Designing a nanobody against a Methanosarcina core-binding domain protein

The target is a core-binding (CB) domain-containing protein from Methanosarcina, possibly just one domain of it.

Target sequence: MITINEAFRTFLSEQETCLKPDAFMDCEDVILLYEEFLELNAEDYLSDEDRALCTARPEDKSYFDVFGPEQLSSDGIKDFLEDYVVEVGGGKKLIGTAAKVFQNFFEWALEKGYIEEKAFETNNEILAKYRKRH

Starting nanobody: EVQLVESGGGLVQPGRSLTLSCAASGFNVEAYRTGWYRQAPGKQRELVAAIFLSSIYYADSVKGRFTISRDNAKNSIYLQMNSLRPEDTALYYCARISDDDDKTYLVWGQGTQVTVSS

Co-folded model of the target and the binder:
């Protein structure tokens, strides 16, 4: 089973080989910013079951090492795009860019079998709202 | 608590250089828009340069002369000021810049004075 950390690193490695430098920098920026958001806030979006797993984790493992992409919260992505990006000084362009990066990530994860179709559909529906706004 | 501490200001002759430093604590400079504002006597505070992730901004009045940079390991930002002019004389502030509901929120330090004079 792939962890979130492994998925982000593999995704970025693959994107680097096929994106132009500017587009890859956008992708890196979005993933870095989302990782910062998750480091601060991810526990707020965990189910009771997953929170128990997070609390019981070994000291040397982080949230990114315990969970896989299936556990990335669609509510968390919504809060990231609506609130966190603005708080850190981003604007409409970055929100639209982030929505595209997330859509590409979830398409990639579905193709690899790292998430199921239901998780993809839920996130893709949310992300479509933010792509069209810019 | 978020704090920003500026240093490196001083009195210099026109055409000379200075480097301003800003040490940040309470937040990760890599993940927040940060930059330099300046305020000359009797004038409004103006944004001089900003850095956010991979993006950099400069005011037209300083392009080609000033360079903003970030050292993530030291959680610090810098302003290299070259070819200084008397018009650059101002109190310089390091700031964390947030935008919410069409308002810009600034967290900033006490400032460091730059005086460019013969």
């Amino acid at each position: 089973m792939i962890t979130i950390n492994e998925a982000f690193r593999t995704f970025l490695s693959e994107q680097e080989t096929c994106l132009k430098p500017d587009a890859f920098m956008d992708c890196e920026d979005v993933i870095l910013l989302y990782e910062e958001f998750l480091e601060l806030n991810a526990e707020d979006y965990l189910s009771d079951e997953d929170r128990a797993l997070c609390t019981a984790r070994p000291e040397d493992k982080s949230y990114f090492d315990v969970f896989g992409p299936e556990q990335l919260s669609s509510d968390g992505i919504k809060d990231f795009l609506e609130d966190y990006v603005v708080e850190v000084g981003g604007g409409k362009k970055l929100i639209g860019t982030a929505a595209k990066v997330f859509q590409n990530f979830f398409e990639w994860a579905l193709e690899k079998g790292y998430i199921e179709e239901k998780a993809f559909e839920t996130n893709n529906e949310i992300l479509a709202k933010y792509r069209k706004r810019h | 608590e978020v704090q920003l501490v500026e240093s490196g200001g001083g009195l210099v002759q026109p055409g000379r250089s200075l480097t301003l430093s800003c040490a940040a604590s309470g937040f990760n400079v890599e993940a927040y828009r940060t930059g330099w504002y300046r305020q000359a006597p009797g004038k409004q505070r103006e944004l001089v340069a900003a850095i956010f992730l991979s993006s950099i901004y400069y005011a037209d009045s300083v392009k080609g002369r000033f360079t903003i940079s970030r050292d993530n390991a030291k959680n610090s930002i810098y302003l290299q000021m070259n070819s200084l002019r008397p018009e650059d004389t101002a109190l310089y502030y390091c700031a964390r810049i947030s935008d919410d509901d069409d308002k810009t929120y600034l967290v900033w330090g006490q400032g460091t004075q730059v005086t460019v004079s013969s």

The site comprises the target's helical residues Met25, Asp29, Leu32, Leu33, Glu36, Val86, Glu87, Val88 and Leu94, plus a loop of Gly89, Gly90 and Gly91. Numbering is sequential along each chain, without an antibody scheme. All structures and outcomes are model predictions, so experiments might show different effects. Each trial alters the parent sequence, meaning the best design so far.

1. Problem: What follows from S54Y in the binder's CDR2 and S98Y in its CDR3? Solution: A large predicted loss. In the parent sequence, Ser54 hydrogen-bonds to target Asp29 and Ser98 to the backbone of target Glu87. The variant cannot be placed reliably, perhaps because tyrosine is too bulky for these close polar contacts.

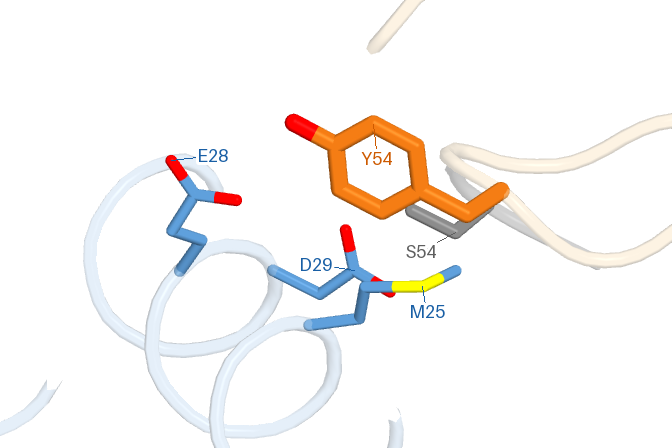
S54Y overlaid on the parent pose near target Met25, Glu28 and Asp29, with the old side chain gray, the new orange and the target blue. In every panel, a dashed line is a polar contact in that particular model; some don't hold up in repeat predictions, and the text doesn't count them.

2. Problem: How do R33L and S54K fare? Solution: The modelled interface deteriorates sharply. Binder Arg33 originally makes a backbone hydrogen bond with target Val88 and rests against Gly89. Lysine at 54 could in principle pair with target Asp29, yet no dependable pose emerges, and either substitution may be responsible.

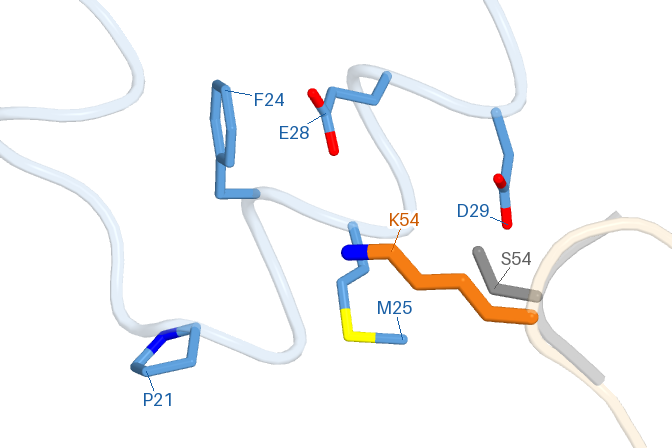
S54K overlaid on the parent pose near target Met25, Glu28 and Asp29.

3. Problem: What do Y32Q and R33N do in CDR1? Solution: They bring a large predicted loss. Binder Tyr32 lies against target Glu87 and Val88, with Arg33 alongside. Two smaller amides may offer less packing surface, but the variant's placement is too uncertain to tell.

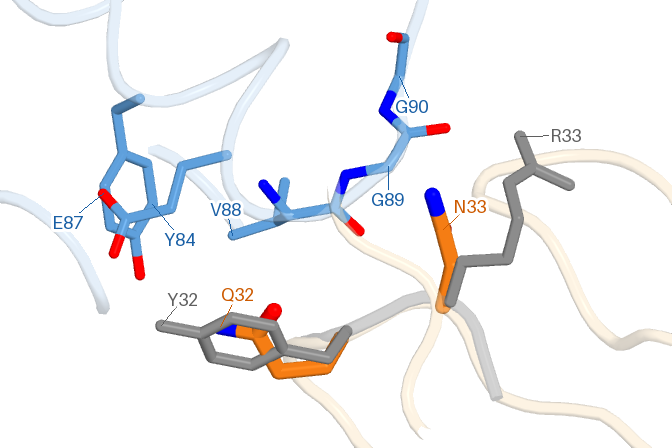
Y32Q and R33N overlaid on the parent pose near target Glu87, Val88 and Gly89.

4. Problem: What about L53Y with I97L? Solution: The predicted loss is large. Binder Leu53 sits against target Asp29, while Ile97 only grazes Val88 and Gly89. A ring at 53 might crowd the helix, though no trustworthy pose confirms this.

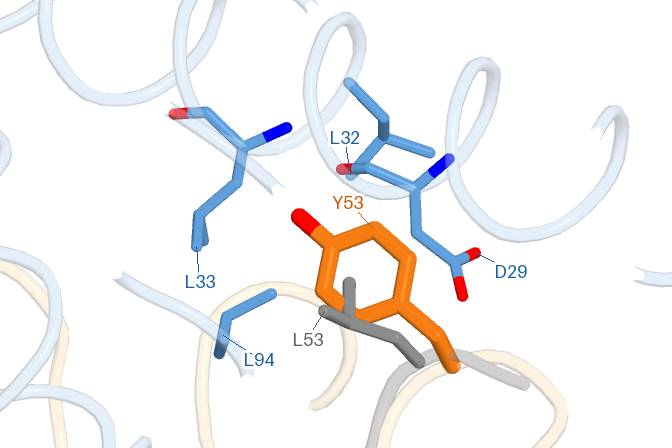
L53Y overlaid on the parent pose near target Asp29, Leu32 and Leu33.

5. Problem: What comes of S54W and S98T? Solution: The modelled interface deteriorates greatly, leaving no settled pose. Threonine keeps a hydroxyl for the target's Glu87 backbone, whereas tryptophan replaces the hydroxyl beside target Asp29 with a bulky ring system. That makes S54W the likelier cause, though it is not isolated.

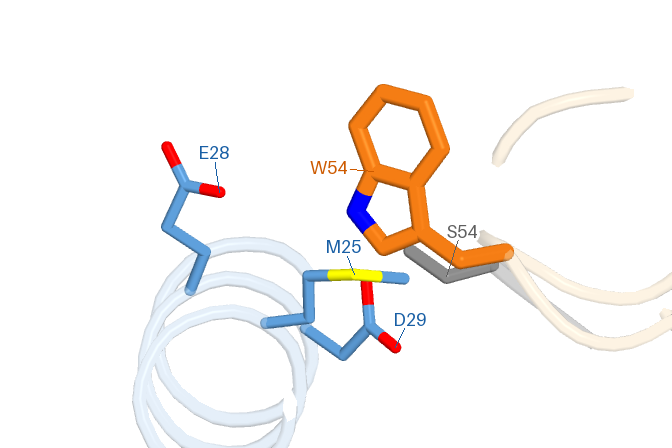
S54W overlaid on the parent pose near target Met25, Glu28 and Asp29.

6. Problem: How do A31L and T104E fare? Solution: The modelled interface improves, and both enter the parent sequence. Binder Ala31 touches only target Glu36, but leucine also reaches Leu32 and Leu33, plausibly burying a hydrophobic patch. Position 104 has no stable target contact before or after, while binder Asp101 gains a salt bridge to target Lys92. The credit belongs to the pair.

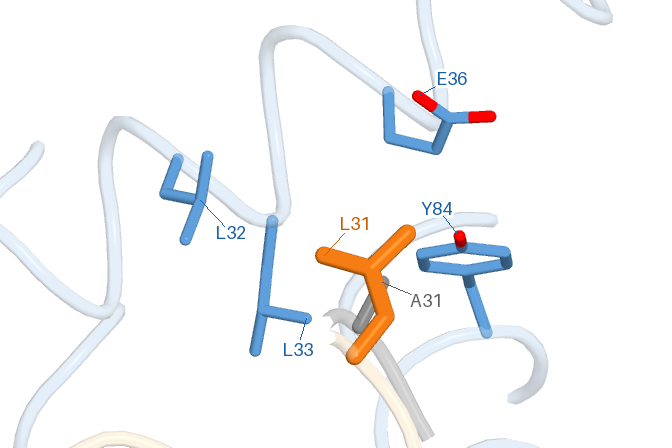
A31L beside target Leu32, Leu33 and Glu36.

7. Problem: What follows from Y32N and S54Y? Solution: A large predicted loss. In the parent sequence, Tyr32 now hydrogen-bonds to target Glu87, and Ser54 touches target Met25 while bonding to Asp29. The variant has no reliable placement, like every variant that replaces Ser54, suggesting that this spot needs a small polar residue.

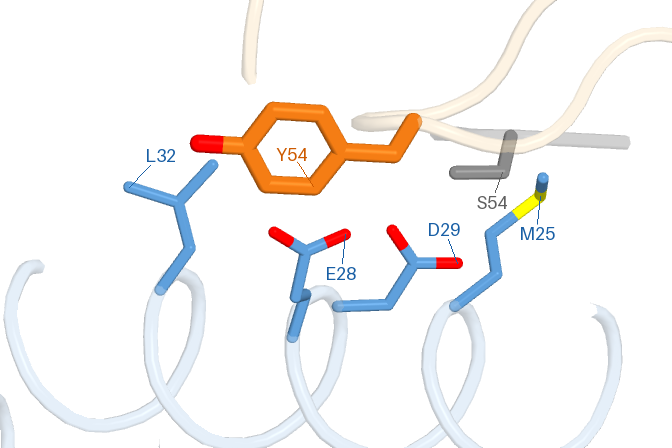
S54Y beside target Met25, Glu28 and Asp29.

8. Problem: What do E30V and F52M do? Solution: The modelled interface deteriorates. Valine gives up the contact between binder Glu30 and target Leu32. Methionine at 52 still meets target Val88, Gly89 and Gly90 but misses Leu94, so phenylalanine's broad ring probably fills this space better. Binder Ser98 and Asp101 also lose their bonds to target Glu87 and Lys92, respectively.

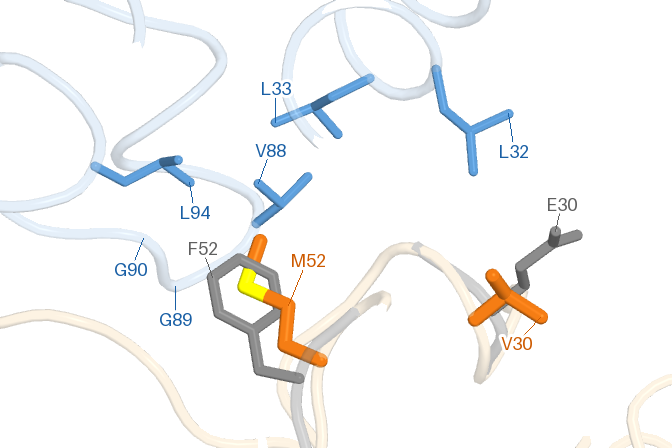
E30V and F52M beside target Leu32, Val88, Gly89 and Leu94.

9. Problem: What comes of L53W with D99V? Solution: The pair gives a large predicted loss. Tryptophan keeps leucine's contacts with target Asp29 and Leu33, and binder Val99 adds a backbone hydrogen bond with target Val86. However, the binder shifts: its Leu31 leaves target Leu32, and its Tyr32 and Ser54 lose hydrogen bonds to Glu87 and Asp29. These disruptions apparently outweigh the new bond.

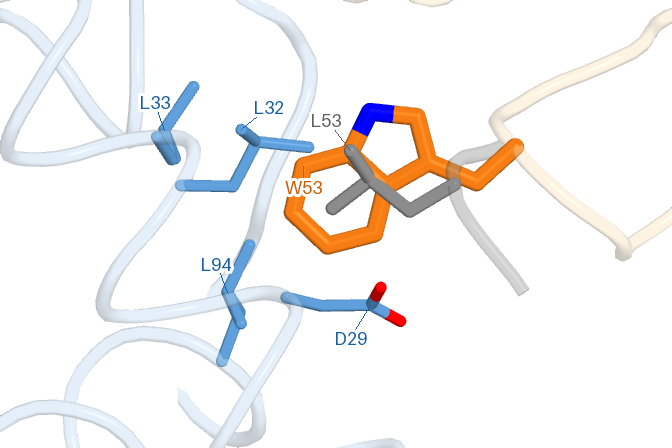
L53W beside target Asp29, Leu32, Leu33 and Leu94.

10. Problem: What about Y32V and F52N? Solution: The modelled interface deteriorates severely, and no credible pose remains. Both original rings lean on target Val88, and binder Phe52 extends to the glycine loop and Leu94. A small, polar asparagine seems poorly suited to that largely nonpolar surface.

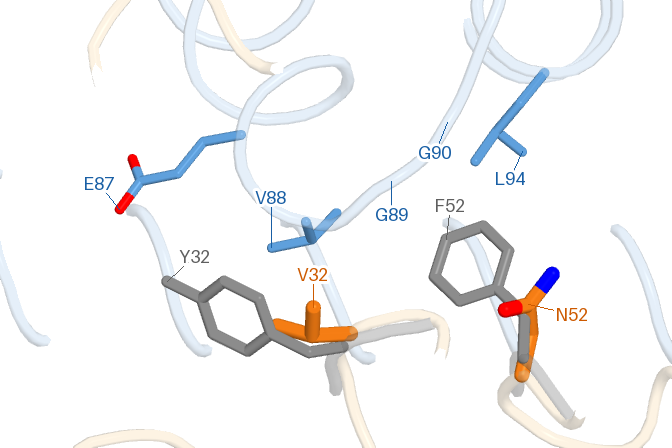
Y32V and F52N overlaid on the parent pose near target Glu87, Val88 and Leu94.

11. Problem: How do L31A and D99K fare? Solution: The predicted loss is large. Alanine removes the binder side chain that reaches target Leu32 and Leu33, while lysine reverses the charge of Asp99, which skims target Val86, Gly89 and Gly90. The pose is uncertain, and the two effects cannot be separated.

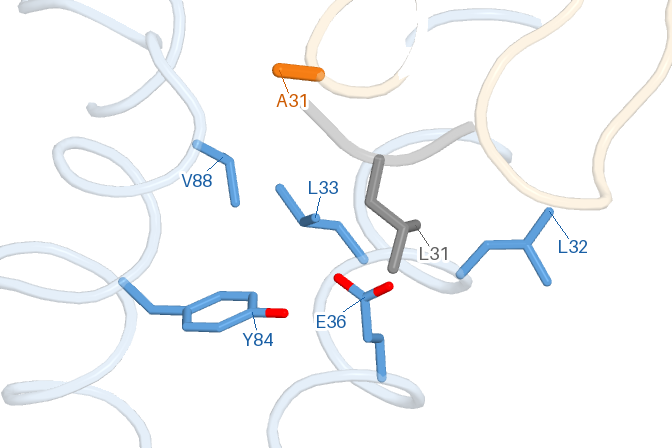
L31A beside target Leu32, Leu33 and Glu36.

12. Problem: What follows from R33N and D99Y? Solution: A predicted gain, and both are carried forward. Binder Asn33 preserves arginine's hydrogen bonds to the backbone of target Val88 and Gly89. Binder Tyr99 settles against Gly89, where the lack of a side chain may let a flat ring approach closely. The gain comes despite binder Asp101 losing its salt bridge to target Lys92.

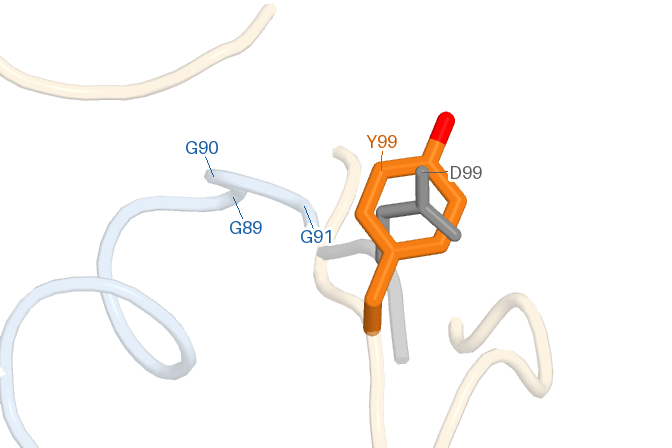
D99Y beside target Gly89, Gly90 and Gly91.

13. Problem: What do E30R and Y32Q do? Solution: The modelled interface deteriorates sharply. Binder Arg30 trades a faint contact with target Leu32 for a salt bridge to Asp29. Binder Gln32 drops tyrosine's contacts with target Glu87, stays against Val88 and bonds to its backbone. Binder Leu53 gains target Leu94, while Ser54 loses Met25. These exchanges do not readily explain so large a loss.

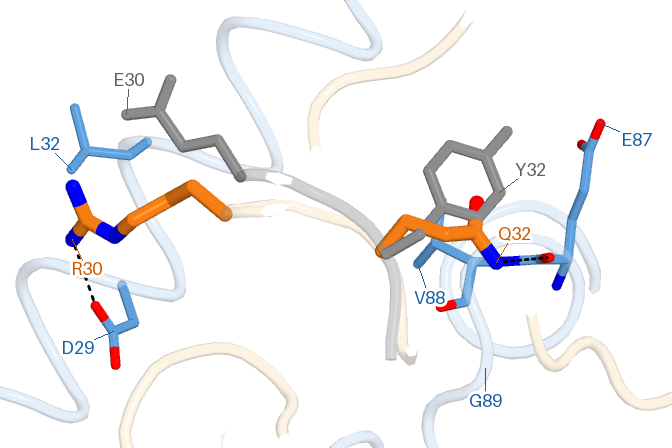
E30R and Y32Q beside target Asp29, Leu32, Glu87 and Val88.

14. Problem: What about Y32Q with Y105L? Solution: The modelled interface improves, so the parent sequence takes both. Binder Gln32 remains against target Val88 and hydrogen-bonds to the backbone of Glu87 and Val88, a role suited to a flexible amide. Position 105 makes no lasting contact in either form here. Since glutamine is tolerated, E30R looks the likelier source of the loss in trial 13.

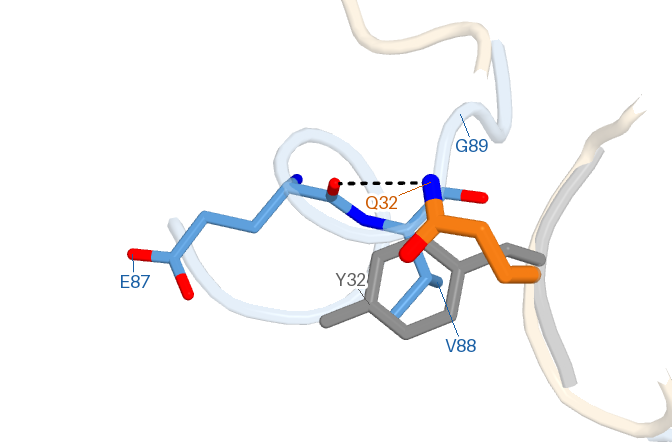
Y32Q beside target Glu87, Val88 and Gly89.

15. Problem: What comes of Y57D in CDR2 and L106D in CDR3? Solution: They yield a predicted gain and are kept. Neither position touches the target consistently, before or after. Elsewhere, binder Phe52 gains target Leu33 and binder Tyr99 gains Gly90, while Gln32 loses its hydrogen bonds to the target backbone. The effect may be indirect, and the contacts leave its cause unclear.

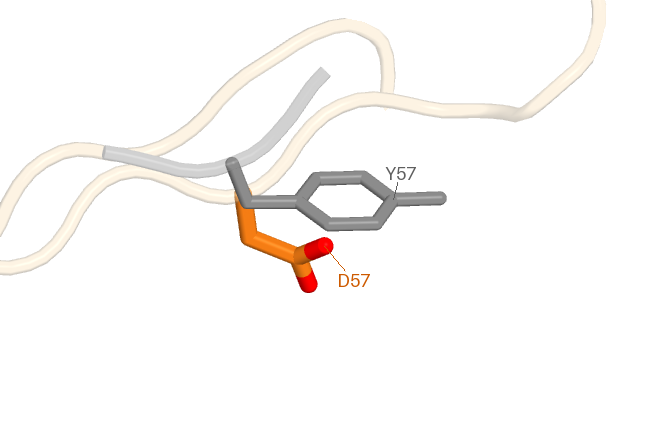
Y57D, with no target residue close enough to draw.

16. Problem: How do L53N and S98N fare? Solution: A large predicted loss results, with no dependable pose. Asparagine makes binder position 53 polar where leucine rests on target Asp29, and at 98 it replaces the short hydroxyl bonded to the target's Glu87 backbone. Either change could spoil a close fit.

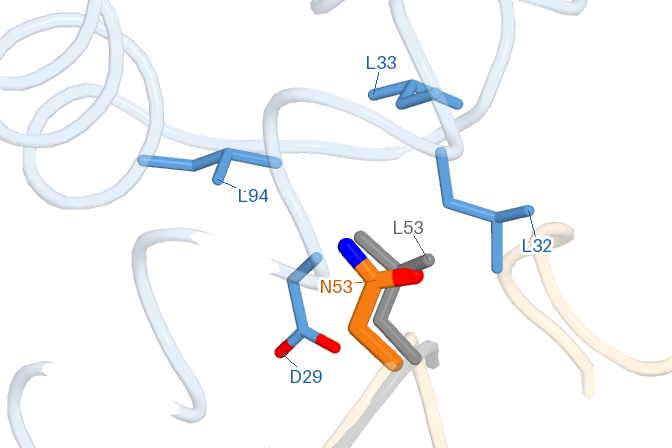
L53N overlaid on the parent pose near target Asp29, Leu32 and Leu33.

The best design comes from trial 15 and represents a large predicted gain over the start. It carries A31L, Y32Q, R33N, Y57D, D99Y, T104E, Y105L and L106D.

Final sequence: EVQLVESGGGLVQPGRSLTLSCAASGFNVELQNTGWYRQAPGKQRELVAAIFLSSIDYADSVKGRFTISRDNAKNSIYLQMNSLRPEDTALYYCARISYDDDKELDVWGQGTQVTVSS

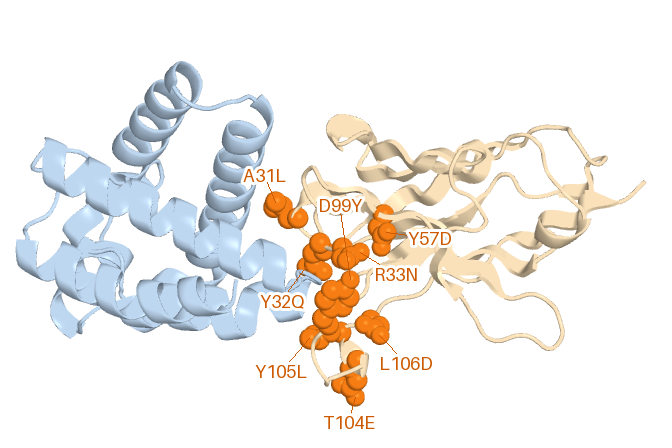
The final complex, with the target pale blue, the binder pale orange and the changed side chains as orange spheres.

The predictions favor a binder that covers both the target's Asp29 to Glu36 helix and its Val86 to Gly91 stretch. On the helix, they favor a hydrophobic leucine at binder position 31, with Leu53 and a small, hydrogen-bonding Ser54 against target Asp29. The binder's aromatic Phe52 spans the two regions, reaching target Leu33, Val88, Leu94 and the glycine loop.

Along the second stretch, the favored binder has Gln32 against target Val88, compact polar Asn33 and Ser98 bonding to the target backbone, and Tyr99 lying over the glycines while pairing backbones with target Val86. In the final model, binder Asp100 and Leu105 also touch target Glu87, the former despite their like charges. Although every substitution is tested in a pair, the predictions argue against large residues at binder position 54, arginine at 30, aromatic or polar replacements for Leu53, and giving up Phe52 or Ser98.